Minibinder variants against a Burkholderiaceae response regulator

The target was a response regulator from Burkholderiaceae.

Target sequence: MKSDWDGAHEAVVHGTDEPGEPTSASPRKRVLIADPDDAARRMLVNLVESLGYVAVAARSTEEALEAARLALPDAALIDIGAPMLEGLPAARCMREVAGQSAMLLIALTGWGQPQYREMALAAGYDVHLVKPVGVDQLGFLLSMTLA

Starting binder sequence: SPRIRREQAKLVKKLPEFIAEHGPKSPKRIAELQPLLVEALAFAARRVRFEEARRRRQGRPPGSR

The two are predicted to dock like this:
């Protein structure tokens, strides 16, 4: 019987493609997460991965901007740091990095008071979510916006 | 725009499928998705506008007149 897998070669490569093409770019959408709280950040990463996306983690808005410059995400979840709201200005910087991309920017706060939503939208975020973020909320939002 | 309406209609149809597949467990949690649907519809419209603007710049031949 010789159906054994002796050609485990991935002949992935005939790759005499035109040079310079990023041929194996995954169709999976990428979601950047910026949260200084280690436990919250890990929870969001796990949540995003369980929904089928590629998670990219950042411990600060500065790290998030760095990551976005290297590889633009399809969406970014940014803890904006209520009540001091240190993360509000990041939206404008992220939009500058995105250029003409319709990147989805989501502001996260621990507080659900309506003024935080208004402030986040005015700063350039598309959506405001209150932590803890539910799998059904985030999954719904991402599936509707990143499809 | 008809294109925007068509894309938004697709999103509205996805809500029951999402609930069936990923299922919030209570009517209260399902109701919490309504504001997110509004935000998603707005974002879908922006994406269509971005795509149309990009296509016009990239797809327009220089000598179309």

All structures and binding effects described here were computed, and none was measured.

With F18→W applied to the starting binder, predicted binding was enhanced. In the binder's first helix, F18 had rested against target G139 and F140. The larger tryptophan kept both and also reached S143 and M144, while binder K14 gained a hydrogen bond to the backbone of target S143. Covering more of this largely nonpolar patch probably helped. This variant became the reference, the best design so far and the base for further mutations.

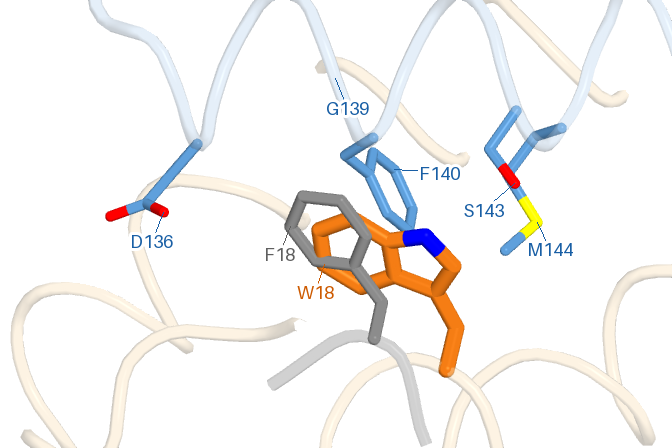
F18→W near target D136, G139, F140, S143 and M144, with the old side chain gray, the new one orange and target residues blue. Each close-up shows one of several predicted models, with close polar atoms joined by dashes; some don't hold up in repeat predictions, and the text doesn't count them.

With F50→N, the binder was predicted to grip the target about as well as the reference. In the second helix, F50 had lain against target Q100 and A102, whereas asparagine only grazed Q100. The ring's contacts apparently contributed little, and the mutation was not kept.

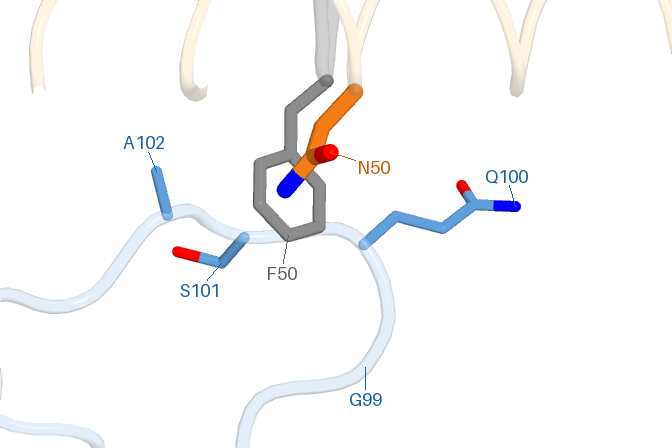
F50→N near target G99, Q100, S101 and A102.

L37→V made modelled binding weaker. Both side chains touched target F140 from the second helix, but with valine present, binder L33 lost its own contact with that ring. The shorter, β-branched side chain may have disturbed the packing around target F140, and L37 was retained.

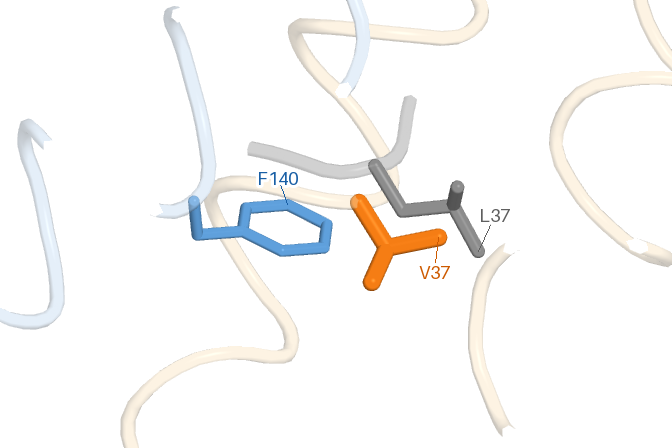
L37→V beside target F140.

The E17→R variant showed essentially unchanged predicted binding. Neither glutamate nor arginine made a lasting target contact from this first-helix position, which probably explains why reversing the charge mattered so little. The reference stayed the same.

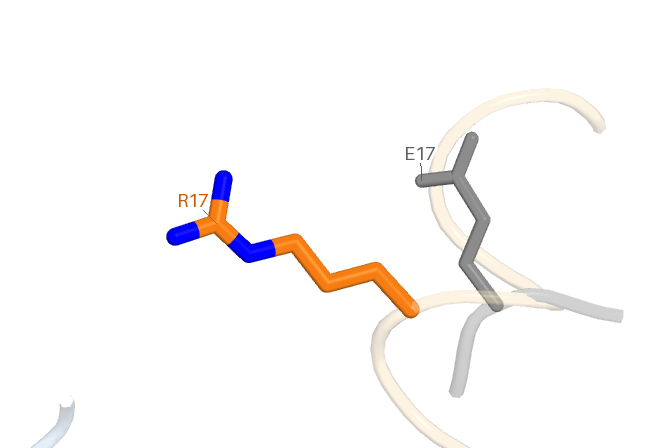
E17→R, with no target residue close enough to be drawn.

The complex bearing L33→I was computed to be about as tight as the reference. In the second helix, isoleucine kept leucine's contacts with target D136 and F140 and added Q137. Binder W18 gained target D136 but lost S143, and binder K14 lost its hydrogen bond to that serine's backbone. Gains and losses may have cancelled, and L33 stayed.

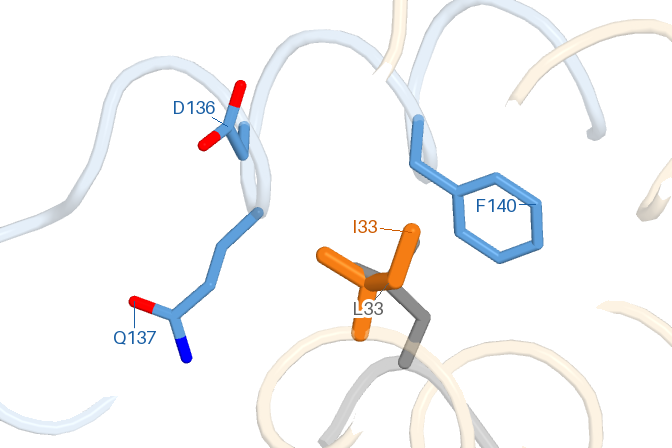
L33→I near target D136, Q137 and F140.

L33→F, at the same position, lowered the predicted affinity relative to the reference. Phenylalanine still met target D136 and F140, but P24 in the binder's loop lost contact with D136. Since isoleucine had been tolerated, the site seemed to suit a medium aliphatic side chain better than a bulky ring. The mutation was dropped.

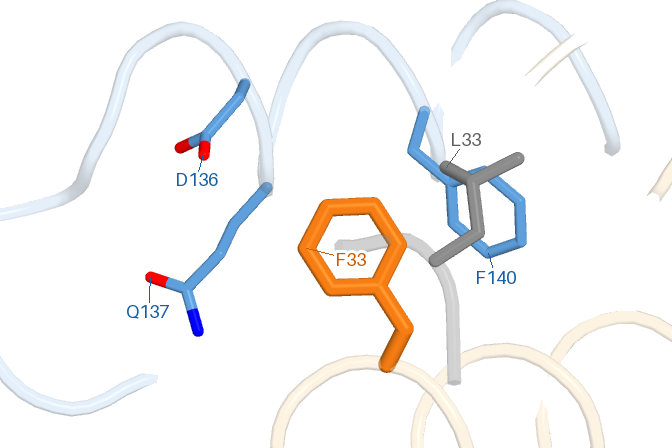
L33→F near target D136, Q137 and F140.

With L11→W and R47→S applied together, predicted binding was greatly reduced. In the reference, first-helix L11 lay against target M144, while second-helix R47 touched target A102 and hydrogen-bonded to the backbone of T145. The variant could not be placed reliably on the target, so its contacts offered no explanation. Crowding by tryptophan and loss of arginine's reach were both plausible, but neither mutation was tested alone, and neither was kept.

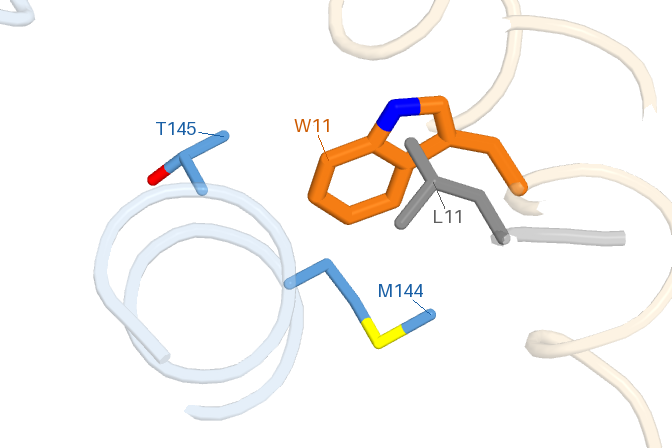
L11→W near target M144 and T145.

With P24→I and E39→V, the binder was predicted to grip the target far better. In the loop, isoleucine touched target D136 as proline had. In the second helix, E39 had formed a salt bridge with target R117 and leaned on V127; valine gave up the bridge and nestled against target D126, V127 and L141. A nonpolar side chain may have suited these hydrophobic residues, and the nearby aspartate, better than a negatively charged one.

Elsewhere, binder A40 gained contact with target M144, and binder R46 hydrogen-bonded to the backbone of target M103 while approaching the like-charged R95. Binder F43 and R46 lost their packing against target D126, and binder K14 lost its bond to the target S143 backbone. The improvement could not be assigned to either mutation alone, and both were carried into the new reference.

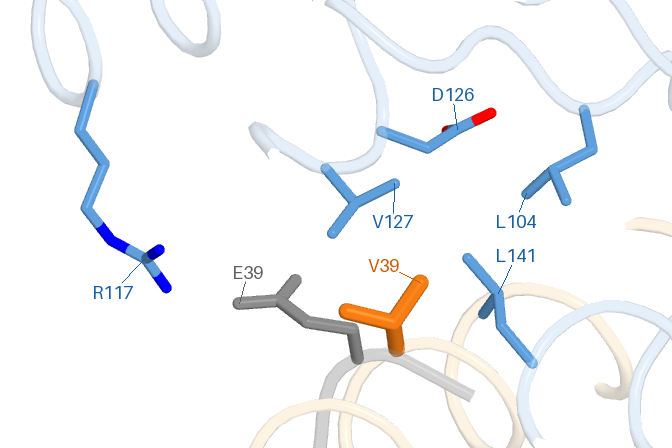
E39→V near target L104, R117, D126, V127 and L141.

E17→R, repeated on the new reference, made no appreciable difference to predicted binding. As before, neither side chain engaged the target steadily, and E17 was left in place.

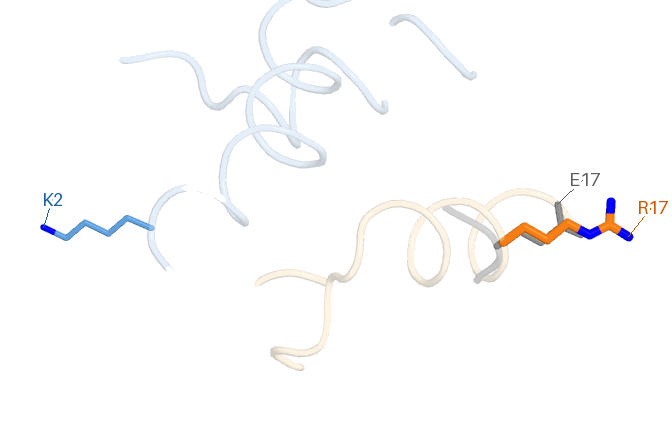
E17→R with target K2.

The R29→V variant showed much the same computed binding as the reference. In the starting design, second-helix R29 had formed a salt bridge with target D136, but in the reference it only brushed that residue, as did valine. There was apparently little to lose, and the reference was unchanged.

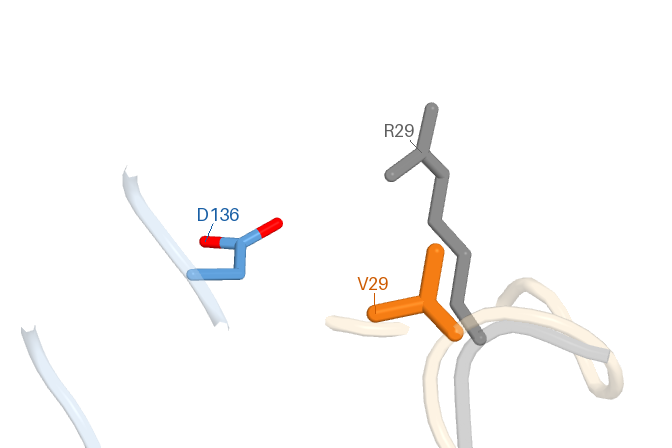
R29→V near target D136.

The complex bearing L37→M was predicted to be about as tight as the reference. Methionine preserved the contact with target F140, although binder V39 lost target D126 and binder R47 lost its bond to the target T145 backbone. Unlike valine, methionine may have had the reach and flexibility to stand in for leucine. It was not carried forward.

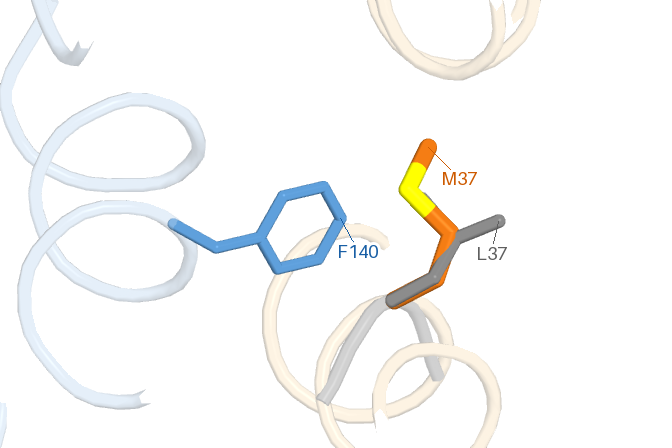
L37→M beside target F140.

R47→K neither raised nor lowered the expected affinity. Lysine reproduced arginine's contact with target A102 and its hydrogen bond to the T145 backbone, suggesting that either long, positively charged donor could serve. The reference kept R47.

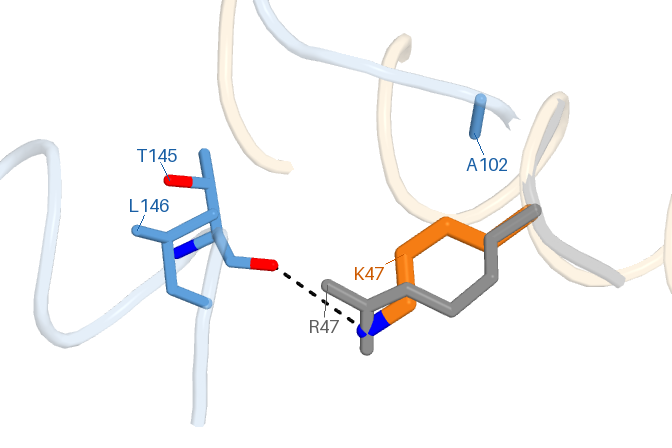
R47→K near target A102, T145 and L146.

With R29→A applied, predicted binding was maintained. Alanine gave up even the glancing contact with target D136, further evidence that this binder side chain added little. The mutation was not adopted.

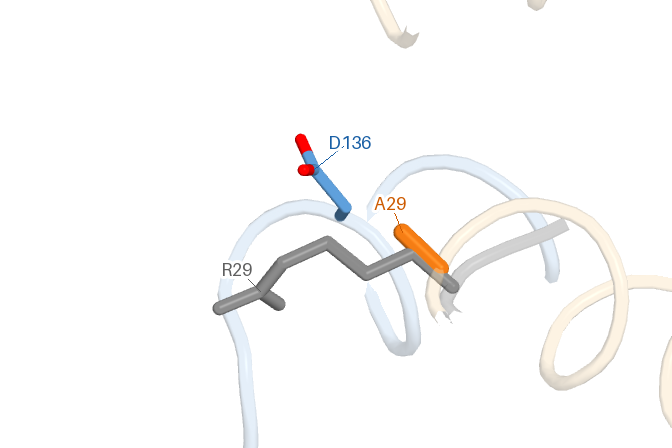
R29→A near target D136.

With E17→K, the binder's modelled grip on the target stayed about the same. Lysine, like glutamate and arginine, found no steady partner on the target, so charge seemed unimportant here. E17 again remained.

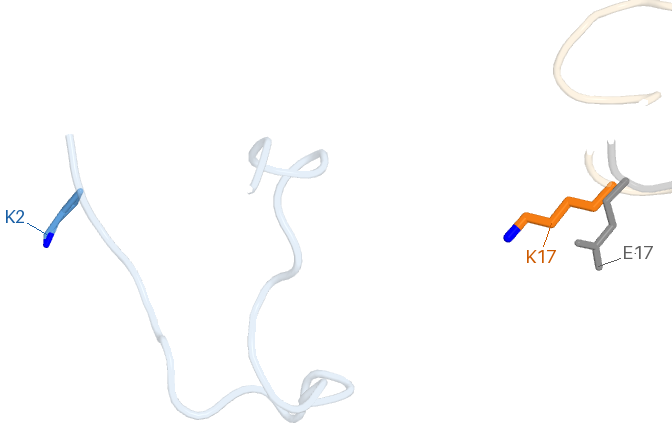
E17→K with target K2.

F43→W made predicted binding far weaker. From the second helix, F43 had fitted against target A102, M103, L104 and T145. Tryptophan kept these and added D126, but binder W18 lost target M144, binder V39 lost target D126, and binder R46 lost its bond to the target M103 backbone. The larger ring probably did not fit without displacing other parts of the interface. F43 was retained.

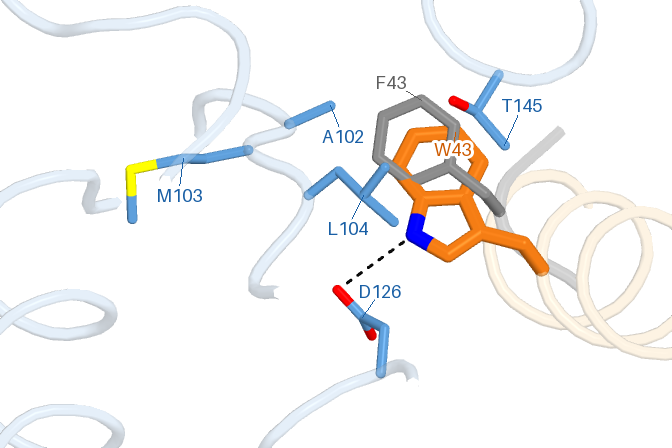
F43→W near target A102, M103, L104, D126 and T145.

The R29→P variant showed poorer predicted binding. Proline lost arginine's faint contact with target D136, and binder I24 also came away from that residue. Because valine and alanine had been tolerated, the likely cause was the backbone: proline lacks an amide hydrogen and may have distorted the second helix and the neighbouring loop. The mutation was dropped.

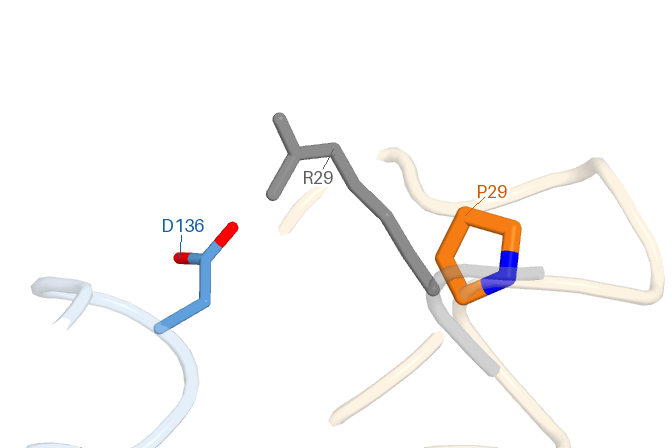
R29→P near target D136.

The complex bearing R57→A was expected to be about as tight as the reference. Late in the second helix, R57 had only skimmed target Q100, and alanine made no lasting contact. Binder R47 also lost its bond to the target T145 backbone, apparently at little cost. The reference did not change.

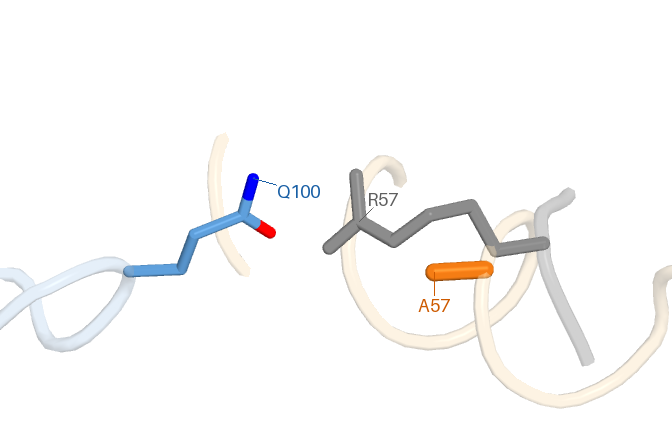
R57→A near target Q100.

L15→A raised the predicted affinity relative to the reference. In the first helix, leucine had touched target F140, yet the smaller alanine met both F140 and M144. Binder K14 gained hydrogen bonds to the backbone and side chain of target S143, and binder W18 also bonded to that serine. Removing bulk may have let the helix settle closer to the target. The mutation was kept.

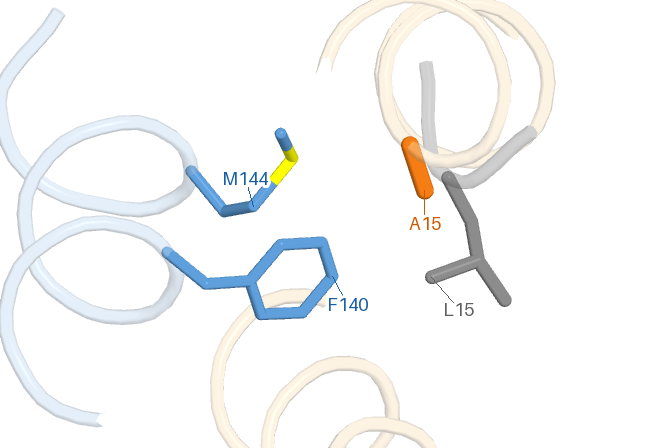
L15→A near target F140 and M144.

The best design overall carried L15→A, F18→W, P24→I and E39→V. It was predicted to bind far better than the starting binder, with a confidently modelled interface.

Final binder sequence: SPRIRREQAKLVKKAPEWIAEHGIKSPKRIAELQPLLVVALAFAARRVRFEEARRRRQGRPPGSR

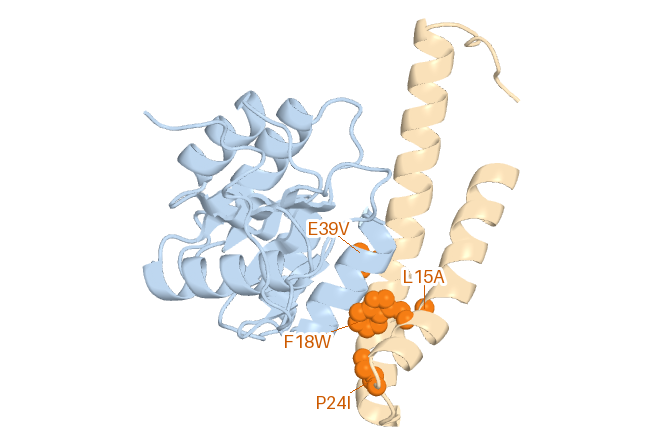
The whole final complex, with the target pale blue, the binder pale orange and side chains that differ from the start as orange spheres.

The predictions favored a close, mostly nonpolar fit around target F140 and M144. On the binder, this meant a large aromatic at position 18, a small residue at 15, and aliphatic support from L11, I19, L33, L36, L37 and A40, with K14 and W18 hydrogen-bonding to target S143. Isoleucine was acceptable at binder position 33, and methionine at 37.

At the neighbouring patch, they favored binder F43 against target A102, M103, L104 and T145, flanked by binder R46 pairing with target D126 and by arginine or lysine at binder position 47. Binder V39, against target V127 and L141, and binder I24, beside target D136, were favored as a pair. Binder positions 17, 50 and 57 tolerated the mutations tried, as did 29 apart from proline. The predictions argued against that proline, against larger rings at binder positions 33 and 43, against valine at 37, and against combining L11→W with R47→S.